# Side-chain replacements in a minibinder against a cyclic nucleotide-binding domain-containing protein

Target, a cyclic nucleotide-binding domain-containing protein: MDAAHLKSISLFAPLADEDLNVIAAFAEEVSVPEGKKLINEGDYAYELMAIEEGTARVERGGEHVADLKAGDFFGEVGVVESERRNASVIATSPMRLIVLTRWEIKRLEKRVPEAIEQLRSAIEQRRPQLESHSG

Starting binder: SLEERAVREIEEYARRELKEVESDDDFTDLVDLLFFKASTPKSYRLQQRLGDAALRVLSTVKSEKLRKRAQRMKAAFDEKMRREQ

Here is the predicted structure of the unmutated complex.
């Protein structure tokens, strides 16, 4: 995939262009239809998913918790130990997603360790809050 | 065909990445990646072909424990794809 696509995503935008070129070689772009359940509550998931285009909703116990849009991300941080997901994520439009799996993160750590550390820090700072609902 | 090309590509990818595996956990993470890749096409038949191809390459490892682990993860992949079609 193209580094310019990564640059357009706020999670990746702060990374150096040289590092984005390396990450783009590992990342996969995936299209999904509206209604696709991208993460199931209670499942283990090892993928980080960033939204290039489209929208999704976050549900917990059947309740709407948050909406996600282009530029947002969800899923597992590839360097953090696996946890069962406490929420579902469902596409509310056709979507294009940028996906990095735990294996790909491990490979990238050897190639661009400082960039992956920056990515982890940004993900931790941007993790969703549980206290409020917004539409 | 486009399907035959996709099968060849996932096999080549799997062979290349398998050389980078340094631990049992690495192997498990690679298996997970390969079945994720196999899940991305919309066609159930192509998903099955890609999953079979990935398992074929993964089964070349010497460890019987790891081969059986890949087989169990393949069974879970097959069930998930069948359920989602």
């Amino acid at each position: 995939m193209d580094a310019a696509h990564l640059k357009s995503i706020s999670l990746f935008a702060p990374l150096a262009d040289e590092d984005l070129n390396v990450i783009a070689a590992f990342a996969e772009e995936v299209s999904v239809p509206e209604g696709k359940k991208l993460i199931n509550e209670g499942d283990y998931a090892y993928e980080l998913m960033a939204i290039e285009e489209g929208t999704a909703r976050v549900e917990r116990g059947g309740e709407h918790v948050a909406d996600l849009k282009a530029g947002d991300f969800f899923g597992e941080v590839g360097v953090v130990e696996s946890e069962r997901r406490n929420a579902s994520v469902i596409a509310t439009s056709p979507m294009r997603l940028i996906v990095l799996t735990r294996w790909e993160i491990k490979r990238l750590e050897k190639r661009v360790p400082e960039a992956i550390e920056q990515l982890r820090s940004a993900i931790e700072q941007r993790r969703p809050q549980l206290e409020s609902h917004s539409g | 065909s486009l399907e035959e090309r996709a099968v060849r590509e996932i096999e080549e990818y799997a062979r290349r990445e398998l050389k980078e595996v340094e631990s049992d956990d690495d192997f498990t993470d690679l298996v997970d990646l390969l079945f994720f890749k196999a899940s991305t096409p919309k066609s159930y038949r192509l998903q099955q072909r890609l999953g079979d191809a990935a398992l074929r390459v993964l089964s070349t490892v010497k460890s019987e424990k790891l081969r059986k682990r890949a087989q169990r993860m393949k069974a879970a992949f097959d069930e998930k794809m069948r359920r989602e079609q």

All structures and binding effects described here were computed, and only experiments could confirm them.

## Helix 2 and the loop before it

As a variant of the starting design, which served as the first reference, Phe36 to Asn was predicted to be a far weaker binder. Phe36, in the binder's helix 2, had rested against Glu47 and Val99 on the target's strands. With Asn, no reliable bound arrangement emerged, suggesting that a small polar amide could not cover this surface as the ring had.

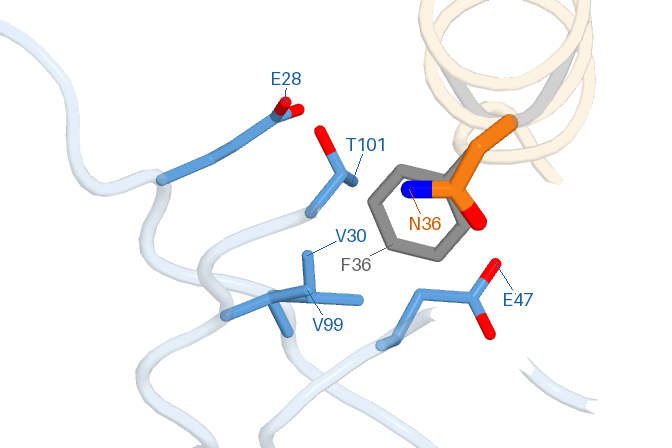
Phe36 to Asn, overlaid on the reference pose near target Glu47 and Val99, with the old side chain gray, the new one orange and target residues blue. These views use one predicted model apiece and draw its polar contacts as dashes; only those that persist from model to model count as bonds in the text.

Applied to the reference, Asp29 to Glu was predicted to be detrimental to binding. Glu29 preserved the salt bridges to target Arg102 and Lys106, but the binder's Val21 lost its packing on Trp103, and its Arg16 came near the like-charged Arg107. The extra methylene probably nudged the surrounding interface out of fit.

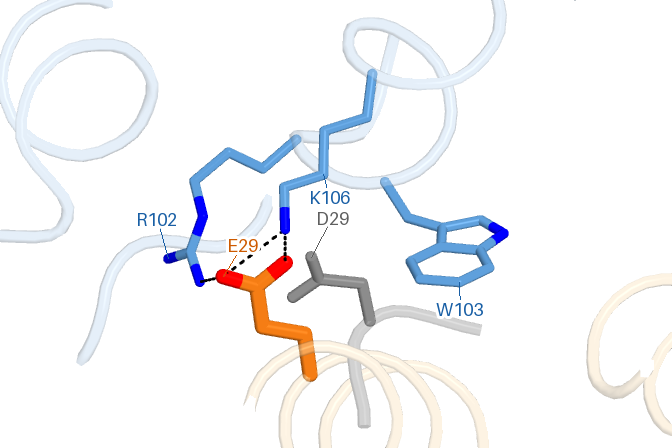
Asp29 to Glu beside target Arg102, Trp103 and Lys106.

With Asp29 to His and Leu30 to Phe swapped in, the binder ended up far weaker in the prediction. Both original residues had touched target Trp103, and the variant could not be placed with confidence. Losing the acid facing Arg102 and Lys106, crowding Trp103, or both could have been responsible.

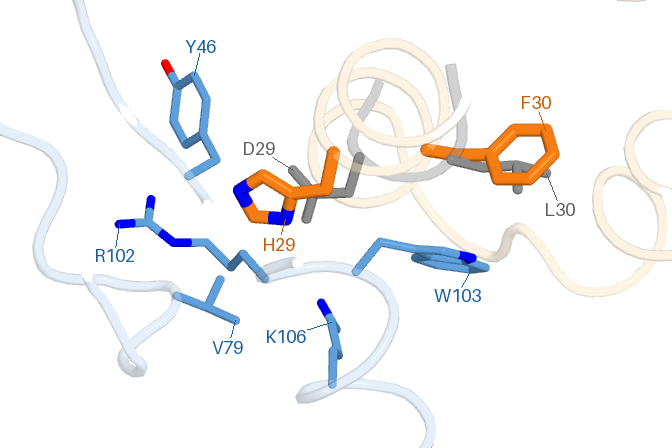
Asp29 to His and Leu30 to Phe near target Arg102, Trp103 and Lys106.

Asp26 to Met left the binder's predicted hold on the target much looser. Early in helix 2, Asp26 had lain against target Trp103 while pairing with Lys106. Methionine could offer nonpolar surface but no charge, which may explain why no dependable complex was found.

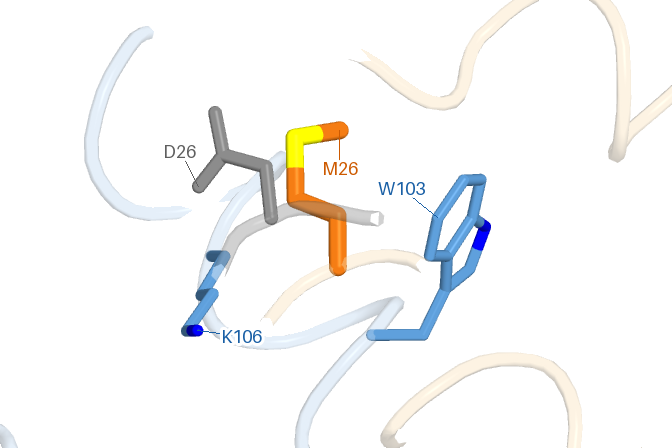
Asp26 to Met beside target Trp103 and Lys106.

In a word, the prediction for Glu22 to Asp with Asp29 to Glu was worse. In the binder's loop, Asp22 still reached target Lys110, but the binder shifted and Glu29 no longer engaged Arg102 or Trp103. Both replacements conserved charge, so side-chain length apparently mattered too.

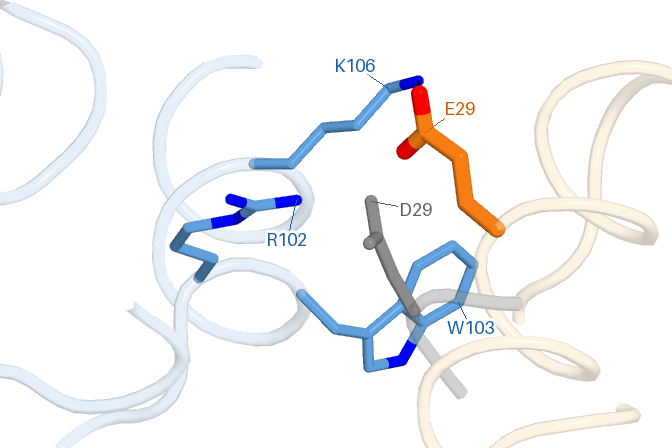
Asp29 to Glu with target Arg102, Trp103 and Lys106.

## Opposite the target's strands

The variant combining Asp32 to Asn and Lys37 to Phe was predicted to bind about as well as the reference, which was retained. Asn32 stayed against target Tyr46 and removed a negative charge close to Glu47. Phe37 traded a salt bridge with target Glu28 for packing on it. A gain and a loss may have cancelled, or neither may have mattered much.

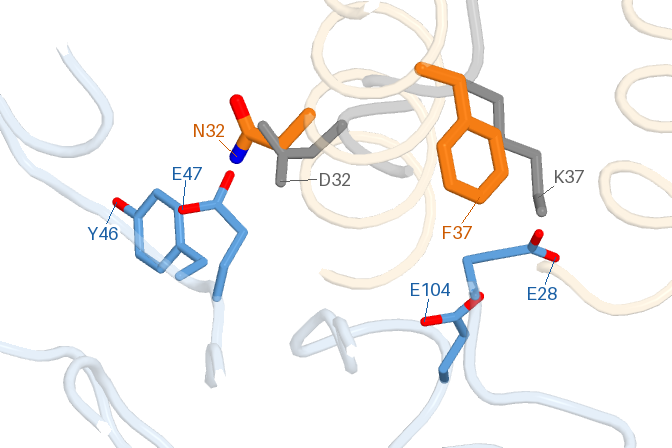
Lys37 to Phe and Asp32 to Asn near target Glu28, Tyr46 and Glu47.

Phe36 to Arg was predicted to harm binding. Arg36 formed a salt bridge with target Glu47 but gave up the ring's packing on Glu47 and Val99, and the binder's Glu84 parted from target Lys36. Together with the Asn variant, this suggested that nonpolar coverage was worth more here than an ion pair.

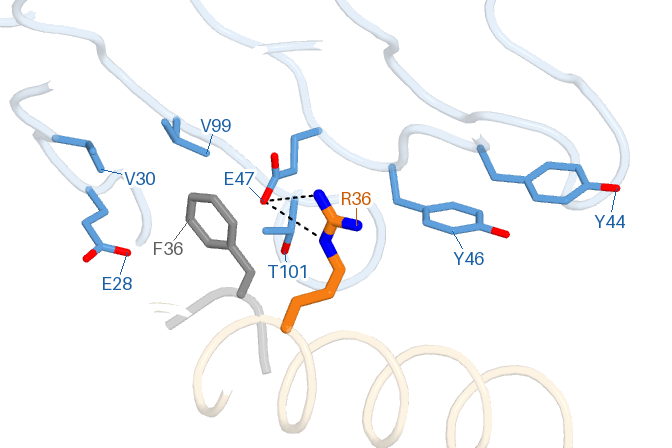
Phe36 to Arg among target Glu47, Val99 and Thr101.

## Around the turn between helices 1 and 2

Swapping in Glu22 to Phe and Asp29 to Asn gave a much weaker predicted binder. The pair removed the acids facing target Lys110, Arg102 and Lys106, and no convincing pose remained. Asn resembles Asp in size, so lost charge was a plausible cause, although the new ring could also have contributed.

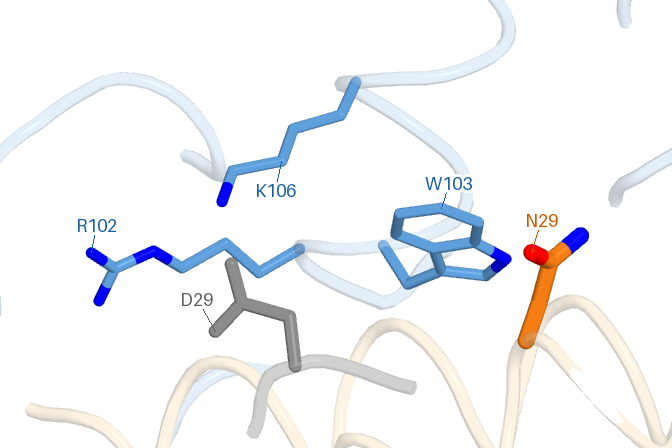
Asp29 to Asn, overlaid on the reference pose beside target Arg102, Trp103 and Lys106.

Glu20 to Ile with Asp26 to Asn greatly loosened the modelled hold on the target. Glu20, in helix 1, had leaned on target Trp103 and Arg107, while Asp26 had paired with Lys106. The variant's placement was uncertain. The result echoed the Met26 variant, though it could not be assigned to either replacement alone.

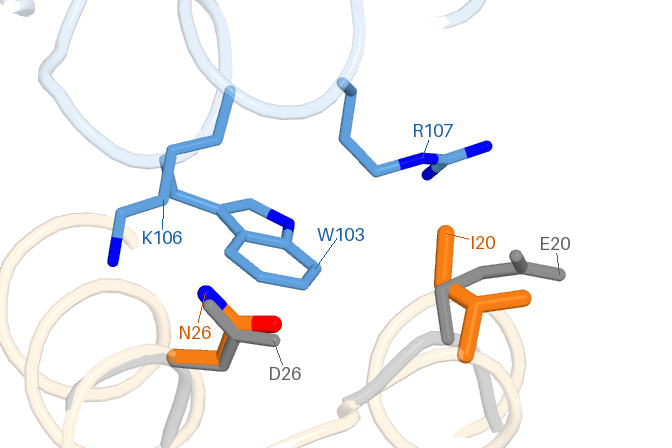
Glu20 to Ile and Asp26 to Asn, overlaid on the reference pose near target Trp103, Lys106 and Arg107.

For Glu22 to Lys with Asp25 to Ile, the computed verdict was far worse. Glu22 had paired with target Lys110, whereas Asp25 had only grazed Lys106. No trustworthy complex was obtained, perhaps because removing both acids and adding a positive charge suited this basic target helix poorly.

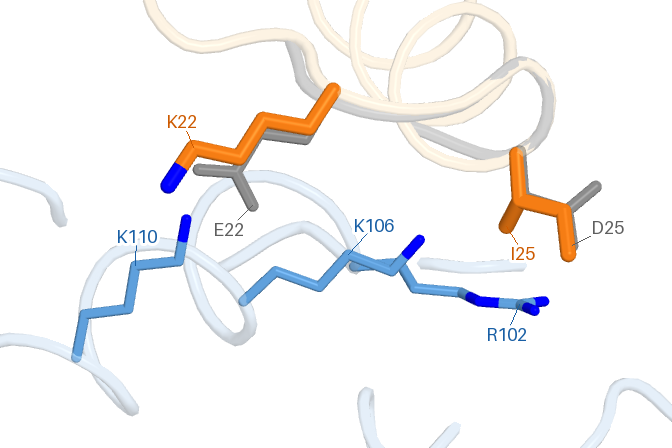
Glu22 to Lys and Asp25 to Ile, overlaid on the reference pose near target Arg102, Lys106 and Lys110.

## The middle of helix 2

The variant carrying Leu2 to Ala and Asp32 to His was predicted to be a far stronger binder and became the reference. Binder position 2 had no lasting target contact with either side chain. His32 kept the packing on target Tyr46 and hydrogen-bonded to Glu47, where Asp32 had presented a like charge. Exchanging repulsion for a polar partnership was the likelier explanation, although the replacements were not tested separately.

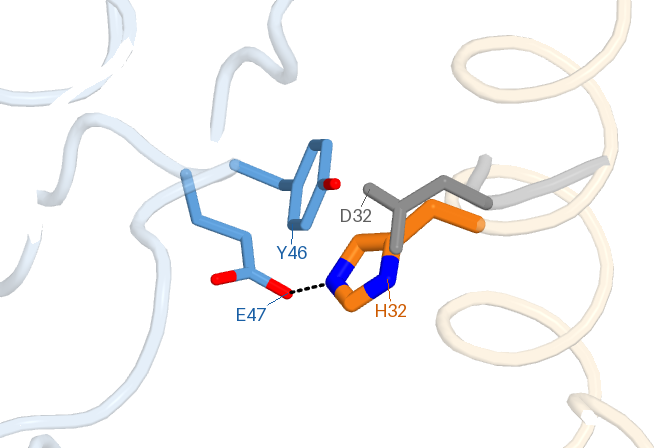
Asp32 to His beside target Tyr46 and Glu47.

Applied to this new reference, Leu30 to Gln was predicted to be strongly detrimental. Leu30 had packed against target Trp103, but Gln30 only brushed it, Thr101 and Glu104. The binder moved, losing the hydrogen bond from its Glu17 to Trp103 and the salt bridge from its Asp29 to Lys106. The nonpolar leucine had probably helped seat the tryptophan.

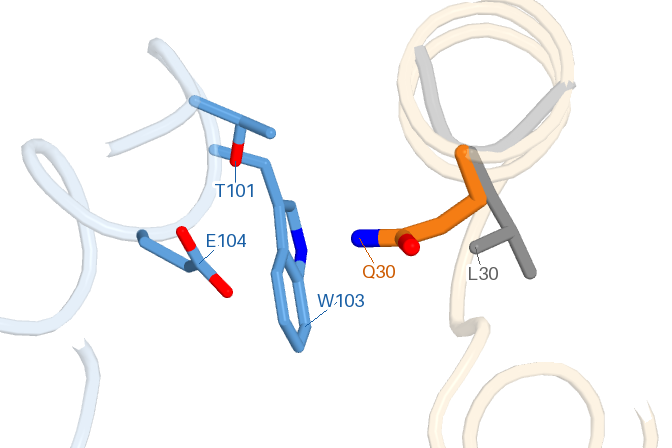
Leu30 to Gln near target Thr101, Trp103 and Glu104, with the old binder overlaid on the new pose.

With Leu33 to Ala swapped in, the binder ended up stronger in the prediction, and this variant became the reference. Ala33 still touched target Thr101 and Trp103, though no longer Glu104. The binder's Tyr13 now hydrogen-bonded to Glu104, its Glu17 packed on Trp103, and its Asp29 packed on Lys106. The smaller side chain may have let the helices settle more snugly.

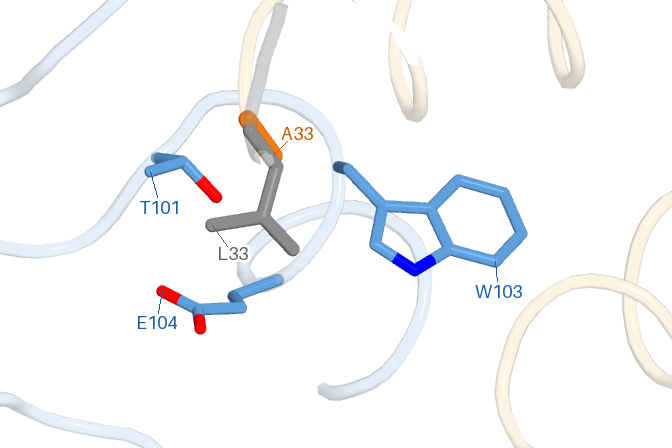
Leu33 to Ala beside target Thr101, Trp103 and Glu104.

## Helix 1 and the rim of the interface

Glu17 to Trp left the predicted hold looser than that of the reference. The new ring lay against target Phe26, Trp103 and Arg107, but gave up the glutamate's hydrogen bond to Trp103 and salt bridge with Arg107. The binder's Glu22 and Asp26 also lost their salt bridges. Added bulk apparently did not repay these polar losses.

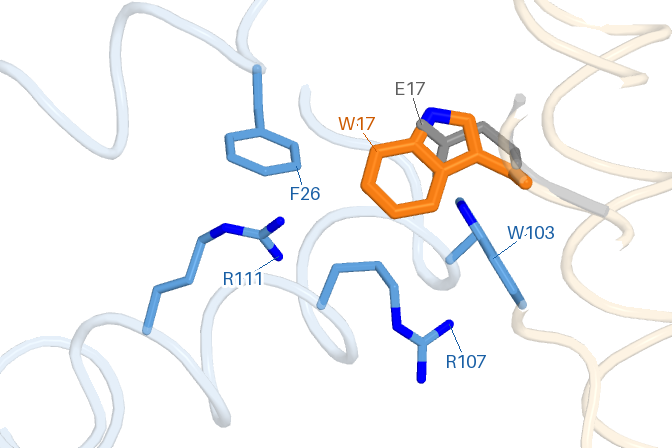
Glu17 to Trp among target Phe26, Trp103 and Arg107.

Glu84 to Gln was, in a word, neutral in the prediction, and was not kept. In the binder's helix 4, a salt bridge with target Lys36 became a hydrogen bond, so the charge seemed dispensable.

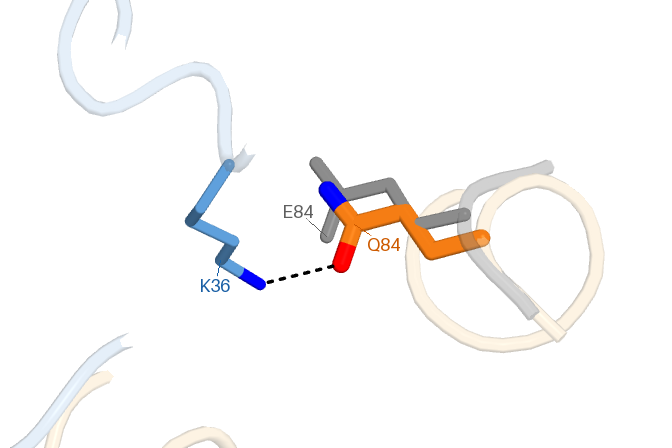
Glu84 to Gln beside target Lys36.

As a variant of the reference, Glu20 to Lys with His32 to Gly was predicted to be a weaker binder. Lys20 still lay along target Trp103 and Arg107 but brought a positive charge close to the arginine. Gly32 lost the packing on Tyr46, and glycine also tends to destabilize helices. Either replacement could have accounted for the decline.

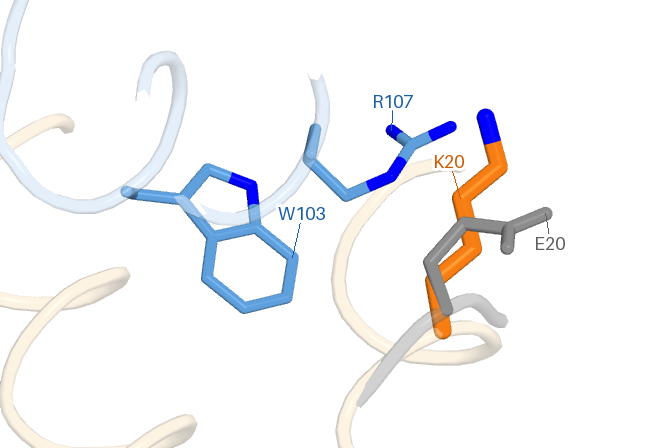
Glu20 to Lys beside target Trp103 and Arg107.

Glu22 to Ala was predicted to be neutral for binding, and the reference stood. The salt bridge with target Lys110 disappeared, and Ala22 made no persistent contact. Exposed ion pairs often contribute little because water competes for both partners. The earlier double variants at this position therefore probably suffered from something beyond losing that bridge.

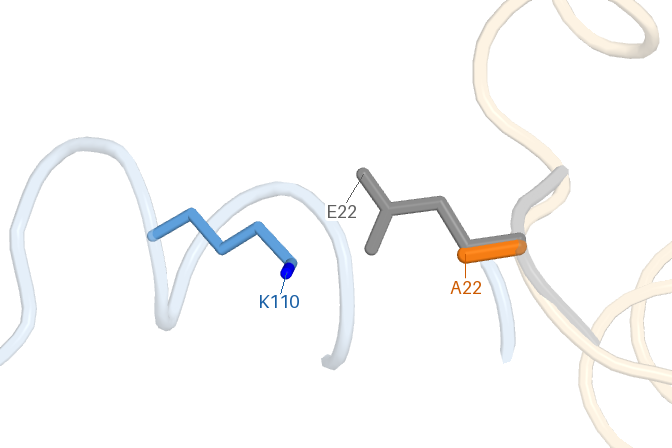
Glu22 to Ala near target Lys110.

Swapping in Glu17 to Met and His32 to Phe produced a weaker predicted binder. Met17 touched target Trp103 and Arg107 without the hydrogen bond or salt bridge. Phe32 spread over Tyr46, Glu47 and Thr101, while the binder's Phe36 lost contact with Glu47. The result fitted a preference for Glu17, but the ring at position 32 might have shared the blame.

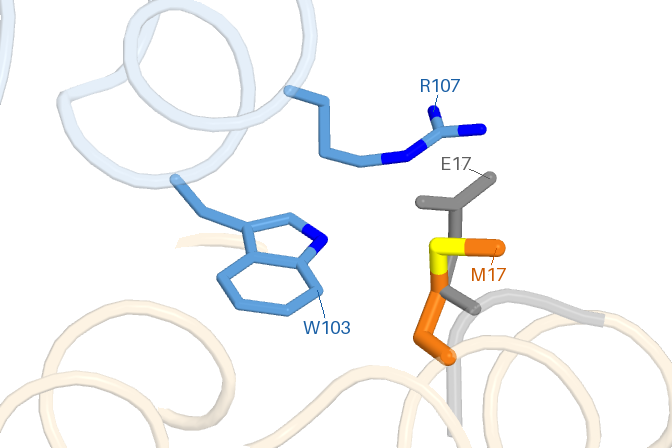
Glu17 to Met beside target Trp103 and Arg107.

## The interface as a whole

The best design carried Leu2 to Ala, Asp32 to His and Leu33 to Ala. It was predicted to bind far better than the starting design, with a confidently modelled interface.

Final binder: SAEERAVREIEEYARRELKEVESDDDFTDLVHALFFKASTPKSYRLQQRLGDAALRVLSTVKSEKLRKRAQRMKAAFDEKMRREQ

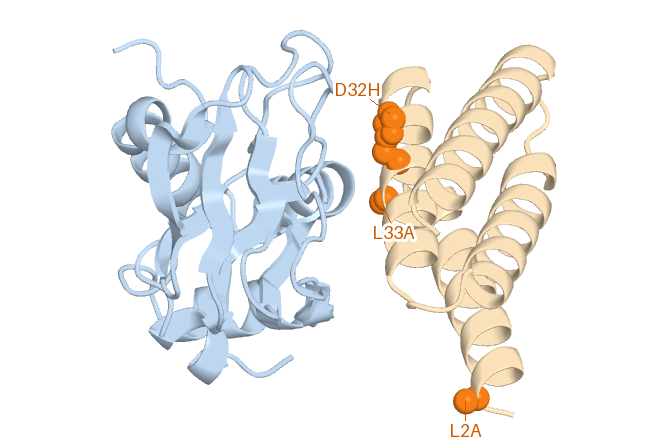
The final complex, with the target pale blue, the binder pale orange and side chains differing from the start as orange spheres.

The predictions favored a close fit around target Trp103, with a nonpolar Leu at binder position 30 and a small Ala at 33. They favored acids facing the neighbouring basic residues: Glu17 for Arg107, Asp26 for Lys106, and the short Asp29 for Arg102 and Lys106. Glu20 packed alongside, and Tyr13 hydrogen-bonded to target Glu104.

Toward the target's strands, they favored an aromatic Phe36 over Glu47, Met49 and Val99, and His32 against Tyr46. The histidine's hydrogen bond to Glu47 did not persist in the final model, so its packing and lack of negative charge may have mattered more. The acids at binder positions 22 and 84 appeared individually optional.

The predictions argued against polar replacements at positions 30 and 36, lengthening Asp29, and exchanging Glu17 or Asp26 for hydrophobic side chains. Less directly, since the evidence came from paired replacements, they discouraged a negative charge beside target Glu47 and positive charges facing Arg107 or Lys110.